Engineer: The target is a phosphatase PAP2 family protein from Sphingobacterium, possibly one domain of it: MLWKRFFLLFFCWVAYSTGTFGQEVFPQENFDITTLRNIARTRSDTKSHMFRAISDANNYVNIGVPIGLFAVGAINGDKTMRQNALYIGTSTAITAVVNYGIKQLFKRKRPFRKYNNFVAVTQPSGYAFPSGHTSSAFSTAVSLSGVYPKWYVIAPALVWSSSVAYSRMYLGVHYPSDIAAGALLGSGLATGVHLIRK
The binder is a nanobody, and its starting sequence is: DVQLQASGGGSVQAGGSLRLSCVASQNLDSFDNTGWYRQVPGSQRERVALIGGDNTEYAGSVEGRFTISRDNAKNSIYLQMNNLKPEDSAVYYCRAYSSSTYWGQGTQVTVSS

Structure prediction before any mutation:
Amino acid sequence: MLWKRFFLLFFCWVAYSTGTFGQEVFPQENFDITTLRNIARTRSDTKSHMFRAISDANNYVNIGVPIGLFAVGAINGDKTMRQNALYIGTSTAITAVVNYGIKQLFKRKRPFRKYNNFVAVTQPSGYAFPSGHTSSAFSTAVSLSGVYPKWYVIAPALVWSSSVAYSRMYLGVHYPSDIAAGALLGSGLATGVHLIRK
Amino acid sequence: DVQLQASGGGSVQAGGSLRLSCVASQNLDSFDNTGWYRQVPGSQRERVALIGGDNTEYAGSVEGRFTISRDNAKNSIYLQMNNLKPEDSAVYYCRAYSSSTYWGQGTQVTVSS
């Protein structure tokens, strides 16, 4: 029941944003760009290499977790672990597809493409809203935590997904609102797919 | 390996101008961004100006006085420094960023009052 409220609120926000047609789809954007400029003032070479590495590792983690769980489950004859692996992989795959669709609907320009006085650490192609790194990281973290609800799984998973999310703002490639929407999307889809499994 | 050769430093009086140049050993489009940093002895290097694609970014202390530009045909990055102040005196380094960070040798800028 709570996930229905989450999806309704999220899709109402998406519909509100698209239903306001015109240039002002993101009314919080002044806060968004100000936050990115503040983060950019803290940049150093060491931190930039670290956050780039965290960001680049995201897809390996998203693929490695379900593949690793499936392989161990297959070797040990653990059907539950294989089913959990498929759930995690499916949740994150669905999240990626939905995230891509929302990007094509909104076509939000990335910070460094809209503001000629803002330089990002890296320059990925594509659209900003929502953050695909964030949504996929949170989908993997929340789905993993749902099937293995132990503190030593939950805490590292959420630390990781939060680090990935922050890395995107640090690199200057996503707005805070892209990050927030991505986190909600990934977490919500992971939760929704989990409830359907029951 | 990436090589960066900085030049154009020197001594000027306050209010004067200098133009720094940095020549890279490879195409500038191979980097995510390039720019200029400066360092006063005893302090950390501080960002002066960045250029990435068509975007530029300046430190607040130099905005309006310094202009960064690039010439892809010459693999060169320039820093035009106008209305120089004594506090602009430092060693200036060019920098290129991609998967790794590359630094040029410093060039001294000295602004006398």
């Amino acid at each position: 029941m709570l996930w229905k409220r989450f999806f309704l609120l999220f899709f109402c926000w998406v519909a509100y944003s698209t239903g306001t047609f015109g240039q002002e789809v993101f009314p919080q954007e002044n806060f968004d760009i100000t936050t990115l400029r503040n983060i950019a003032r803290t940049r150093s070479d060491t931190k930039s290499h670290m956050f780039r590495a965290i960001s680049d590792a995201n897809n390996y983690v998203n693929i490695g977790v379900p593949i690793g769980l499936f392989a161990v489950g297959a070797i040990n004859g653990d059907k539950t672990m294989r089913q959990n692996a498929l759930y995690i992989g499916t949740s994150t795959a669905i999240t990626a597809v939905v995230n891509y669709g929302i990007k094509q609907l909104f076509k939000r320009k990335r910070p460094f493409r809209k503001y000629n006085n803002f330089v990002a650490v890296t320059q990925p192609s594509g659209y900003a809203f929502p953050s695909g790194h964030t949504s996929s990281a949170f989908s993997t973290a929340v789905s993993l935590s749902g099937v293995y609800p132990k503190w030593y799984v939950i805490a590292p998973a959420l630390v990781w997904s939060s680090s990935v999310a922050y890395s995107r703002m640090y690199l200057g490639v996503h707005y805070p609102s892209d990050i927030a929407a991505g986190a909600l999307l990934g977490s919500g889809l992971a939760t929704g797919v989990h409830l359907i499994r029951k | 390996d990436v090589q960066l050769q900085a030049s154009g430093g020197g001594s000027v009086q306050a209010g004067g101008s200098l133009r720094l140049s940095c020549v890279a050993s490879q195409n500038l489009d191979s980097f995510d961004n390039t720019g200029w940093y400066r360092q006063v002895p005893g302090s950390q290097r501080e960002r002066v100006a960045l250029i990435g694609g068509d975007n530029t970014e300046y430190a607040g202390s130099v905005e309006g006085r310094f202009t960064i530009s690039r010439d892809n045909a010459k693999n060169s990055i320039y820093l035009q420094m106008n209305n120089l102040k004594p506090e602009d005196s430092a060693v200036y380094y060019c920098r290129a960023y991609s998967s790794s960070t590359y630094w040029g040798q410093g060039t001294q800028v000295t602004v006398s009052s």
Where on the target does it sit?

Analyst: It sits on helix residues Asp45, Ser48, His49, Arg52, Asp56 and Phe112, plus the loop from Tyr115 to Gln123. That surface mixes charged side chains, greasy valines and exposed backbone. In the starting model, CDR3 faces the helices, CDR2 lies along the loop, and CDR1 reaches both. Everything here, shapes and binding outcomes alike, is computed, and nothing has been measured.

Engineer: The first step pairs L50T in CDR2 with R95P in CDR3. How does it do against the start?

Analyst: Predicted binding is reduced, so neither change is kept. Leu50 rests against the target's Val119, while Thr50 hydrogen-bonds to Gln123 instead. Arg95 forms a salt bridge with the target's Asp45, and Pro95 only grazes Val119. Losing the positive charge opposite Asp45 may matter, but the pose also shifts and the two changes aren't separated.

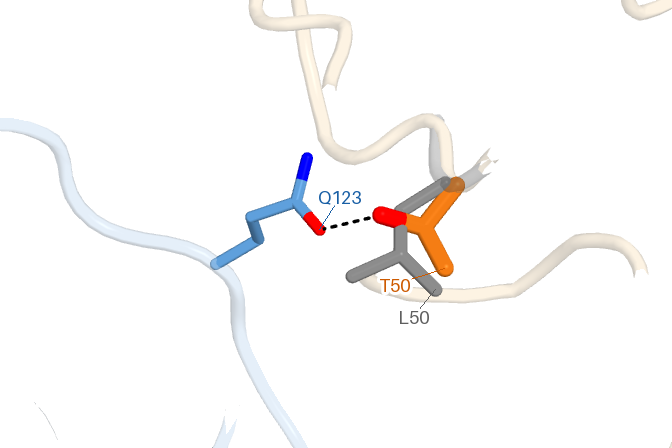
L50T, with the old side chain in gray, the new one in orange and the target's Gln123 in blue. In every panel, a dashed line is a polar contact in that particular model; the text counts only contacts that most of the models share.

Engineer: Next, R95K and S99Y, both in CDR3?

Analyst: The predicted effect is positive, and both changes carry forward. Lys95 keeps the salt bridge to Asp45. Ser99 has little contact; Tyr99 lies against the target's Arg52, and its backbone hydrogen-bonds to His49. The larger aromatic side chain plausibly helps by covering Arg52, though the pair is only tested together.

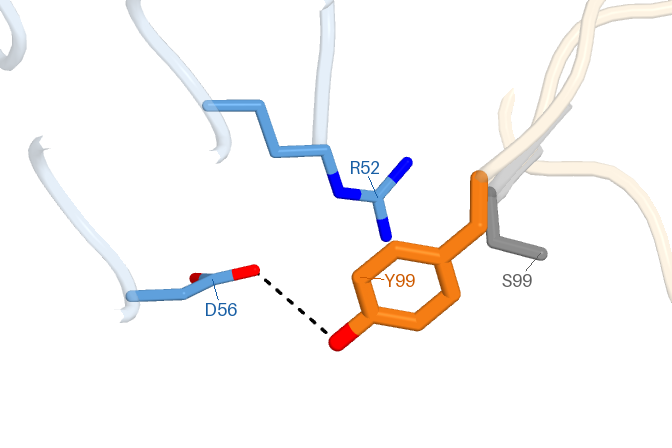
S99Y beside the target's Arg52 and Asp56.

Engineer: N55Y and T56S, neighbours in CDR2?

Analyst: A large predicted loss; the best design so far stays. Asn55's side chain hydrogen-bonds to the target's backbone at Phe112 and Phe118, whereas Thr56 makes only light contact. With both changed, the model finds no dependable pose. Tyrosine is much bulkier than asparagine and lacks its amide, which may be the problem, but T56S isn't tested alone.

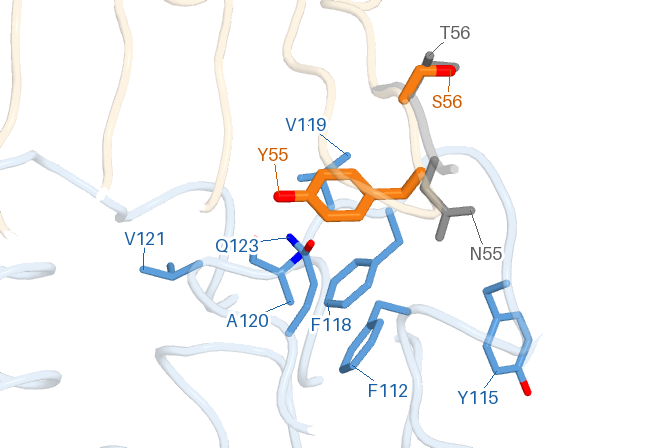
N55Y and T56S laid onto the earlier pose, near the target's Phe112, Tyr115 and Phe118 to Val121.

Engineer: What about D32Y in CDR1 with Y97W in CDR3?

Analyst: Predicted binding is essentially unchanged, so the pair is not adopted. Asp32 gives up a salt bridge with the target's Arg52 and contacts with Thr122 and Gln123; Tyr32 rests against Gln123 only. Tyr97 touches Ser48, His49 and Val121, but Trp97 holds no lasting contact. The contacts suggest a loss that the prediction doesn't show, and I can't explain why.

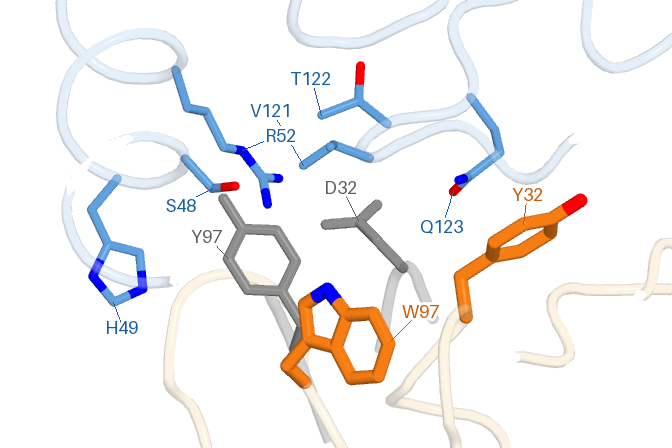
D32Y and Y97W, with the target's Ser48, His49, Arg52 and Val121 to Gln123.

Engineer: And G52A, a single methyl group in CDR2?

Analyst: It is predicted to be beneficial, and Ala52 is carried forward. Residue 52 itself just brushes the target's Val119 and Gln123 before and after. Around it, Asn55 now rests on Asn116 and Thr56 pairs with it backbone to backbone, while Glu57 and Tyr58 let go of Asn117. That exchange doesn't clearly account for the gain.

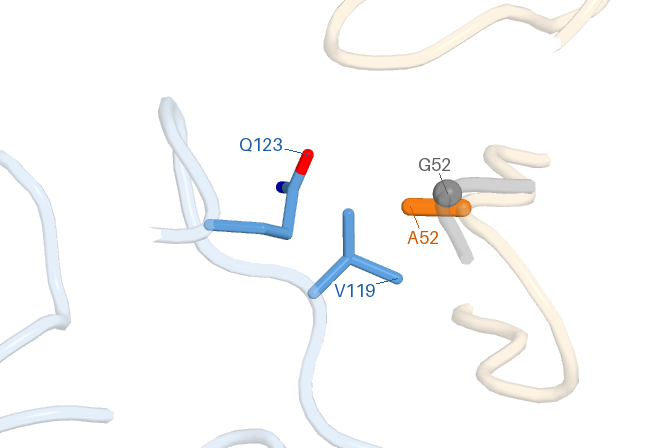
G52A near the target's Val119 and Gln123.

Engineer: Back to CDR3: K95R with Y99D?

Analyst: This one is predicted to be deleterious, so Lys95 and Tyr99 remain. Arg95 still forms the salt bridge with Asp45. Asp99, however, only skims His49 and Arg52, where Tyr99 rests on Arg52 and its backbone bonds to His49. The lost aromatic contact is a likely reason, though the changes come as a pair.

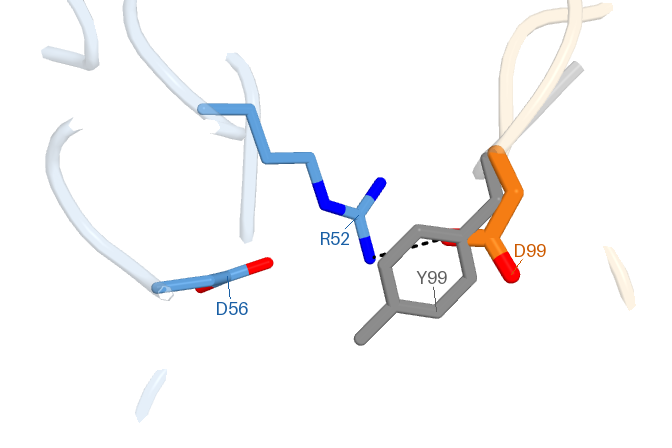
Y99D near the target's Arg52 and Asp56.

Engineer: Then K95Y, on its own?

Analyst: It is predicted to be very harmful, and it is rejected. Lys95 has one main job, the salt bridge with the target's Asp45. Tyrosine carries no positive charge to replace it, and the model no longer settles on a reliable pose.

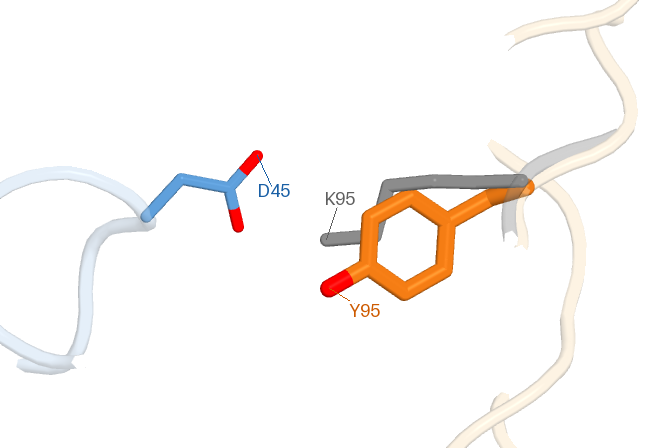
K95Y laid onto the earlier pose, beside the target's Asp45.

Engineer: In CDR1, D32E together with N33D?

Analyst: Predicted binding is strongly reduced, and neither change is kept. Asp32 bridges to Arg52 and also contacts Thr122 and Gln123; Asn33's side chain hydrogen-bonds to the backbone of Val121. With Glu32 and Asp33, no trustworthy pose emerges. The extra length at 32 or the new negative charge at 33 could be to blame; this step can't say which.

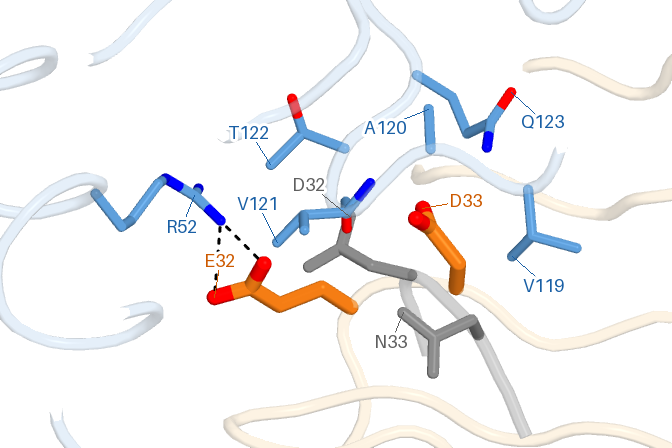
D32E and N33D near the target's Arg52 and Val119 to Gln123.

Engineer: Y97F removes only a hydroxyl. Does that matter?

Analyst: Yes, the predicted loss is large, so Tyr97 stays. In the best design so far, Tyr97 rests on Ser48, His49 and Val121 and hydrogen-bonds to His49. Phenylalanine keeps the ring but cannot make that bond, a plausible reason that the pose becomes unreliable.

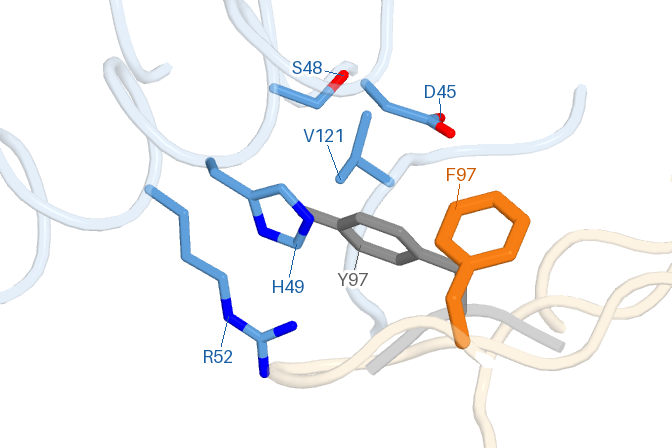
Y97F laid onto the earlier pose, near the target's Asp45, Ser48, His49, Arg52 and Val121.

Engineer: N33M, swapping a polar CDR1 side chain for a greasy one?

Analyst: Predicted binding is improved, and Met33 joins the best design so far. Asn33's hydrogen bond to the backbone of Val121 disappears, but Met33 rests against both Val119 and Val121. A flexible hydrophobic side chain probably suits those two valines better.

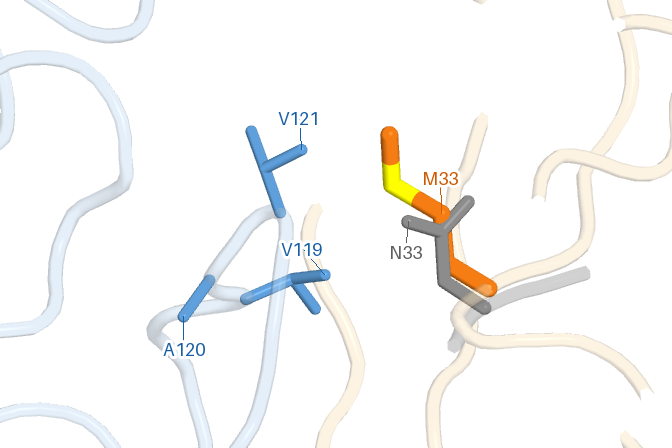
N33M near the target's Val119, Ala120 and Val121.

Engineer: Y99G, which strips the side chain at 99?

Analyst: The change is predicted to be harmful, and Tyr99 is retained. Tyr99 rests on the target's Arg52; Gly99 hardly reaches it. Tyr97 and Trp103 pick up hydrogen bonds to Arg52 and Asp45, but Tyr97 loses its contacts with Ser48 and His49. The missing aromatic surface is the simplest explanation.

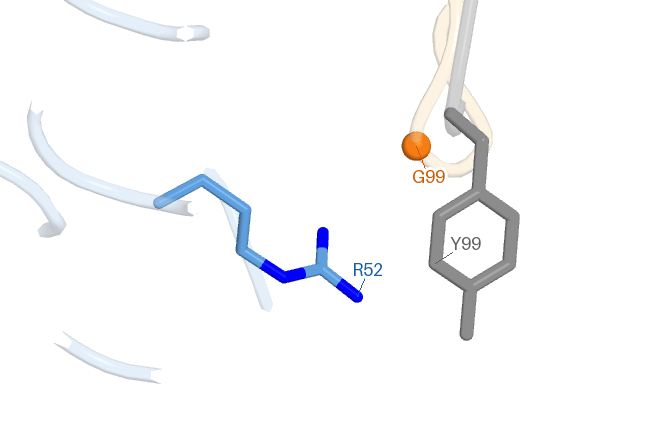
Y99G beside the target's Arg52.

Engineer: T101R puts a positive charge near Asp45. How does it fare?

Analyst: Badly: a large predicted loss, and Thr101 stays. Arg101 does gain a salt bridge with Asp45, but Thr101's hydrogen bond to His49 goes, as do Tyr97's contacts with Ser48 and His49. Lys95 already pairs with Asp45, so the bulky second charge may add little there while disturbing its neighbours.

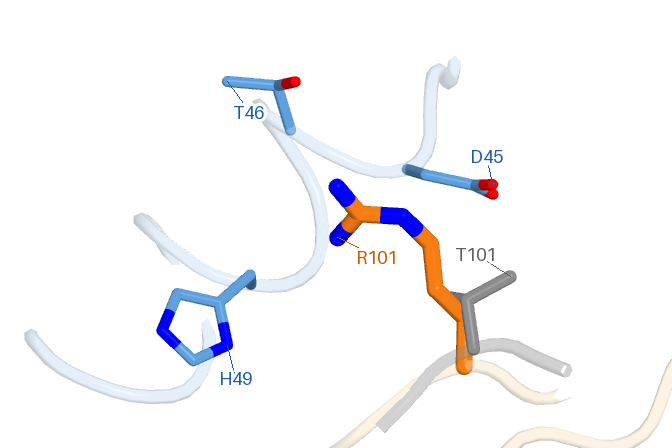
T101R near the target's Asp45, Thr46 and His49.

Engineer: And T101R again, now alongside D32Y?

Analyst: The predicted effect is strongly negative, and the pair is dropped. Tyr32 loses the salt bridge with Arg52 and the backbone bond to Gln123, while Arg101 now only grazes Asp45. Since T101R alone does similar damage, it may account for much of this; D32Y's share stays unclear.

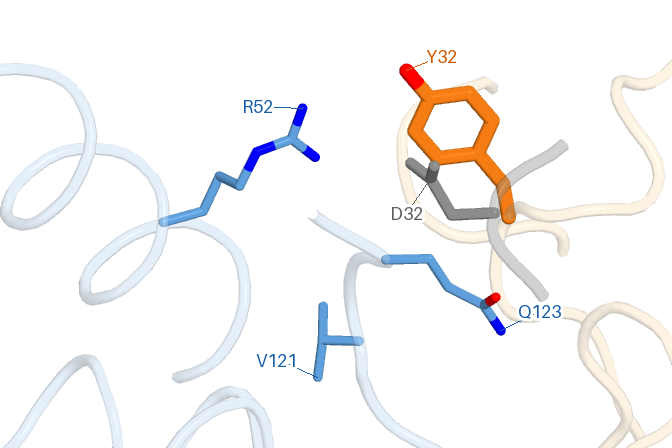
D32Y near the target's Arg52, Val121 and Gln123.

Engineer: E57L in CDR2?

Analyst: It is predicted to be highly deleterious, so Glu57 remains. Glu57's side chain hydrogen-bonds to the backbone of Val119 and also rests on that residue. Leu57 keeps the second contact but, being nonpolar, cannot make the hydrogen bond, which probably costs more than its greasiness returns.

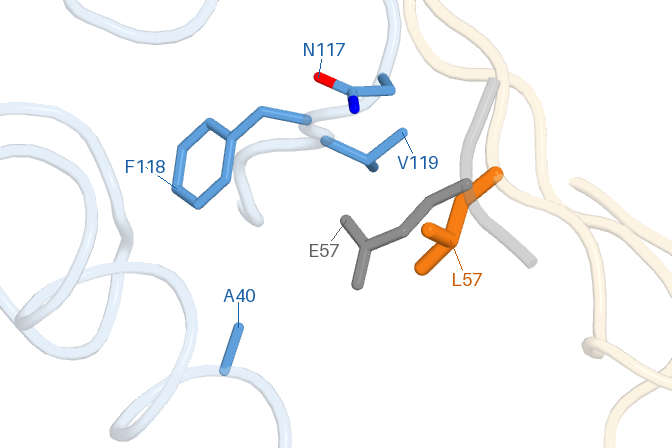
E57L near the target's Ala40, Asn117, Phe118 and Val119.

Engineer: Now D32N in CDR1 with D54S in CDR2?

Analyst: A predicted gain, and both changes are adopted. Asn32 trades the salt bridge for hydrogen bonds to Arg52 and Gln123, and its backbone keeps its own bond to Gln123. Residue 54 only grazes Asn116 either way. Asparagine's neutral, polar amide seems to suit this spot, but D54S isn't separated from it.

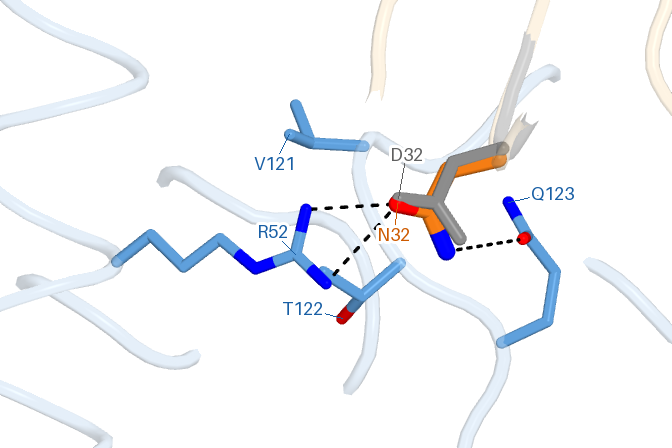
D32N near the target's Arg52, Val121, Thr122 and Gln123.

Engineer: So which design finishes as the overall best?

Analyst: That last one, carrying D32N, N33M, G52A, D54S, R95K and S99Y. It is predicted to bind far better than the start, with a confident modelled interface. Its sequence is: DVQLQASGGGSVQAGGSLRLSCVASQNLDSFNMTGWYRQVPGSQRERVALIAGSNTEYAGSVEGRFTISRDNAKNSIYLQMNNLKPEDSAVYYCKAYSYSTYWGQGTQVTVSS

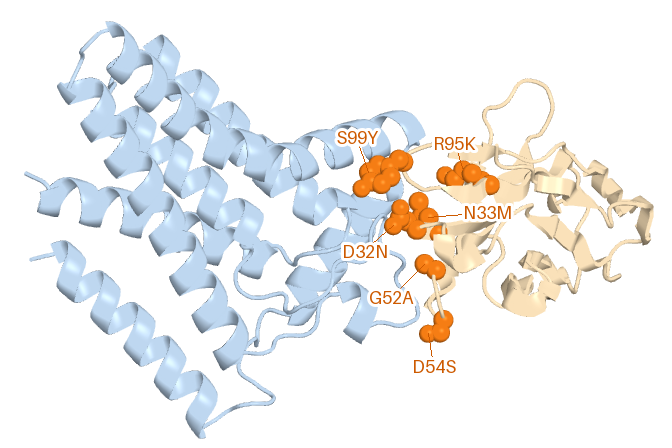
The whole final complex, with the target in pale blue, the binder in pale orange and the side chains that differ from the start as orange spheres.

Engineer: What does this target want from a binder?

Analyst: The predictions favor a positive charge at 95 facing Asp45: lysine works, arginine keeps the bridge, and tyrosine fails. They favor an aromatic residue at 99 against Arg52, since aspartate and glycine both do worse. At 97, tyrosine beats phenylalanine, although tryptophan, tested only with D32Y, comes out neutral. Threonine suits 101, and arginine is best avoided there.

On the loop side, a hydrophobic residue at 33 matches Val119 and Val121, and Glu57 should keep its bond to the backbone of Val119. Asn55 also looks worth keeping for its backbone bonds, and Leu50 for its contact with Val119, but both were changed only in pairs. Position 32 appears to favor a compact polar residue such as asparagine, with the same caution. Alanine at 52 is favored for reasons the contacts don't reveal.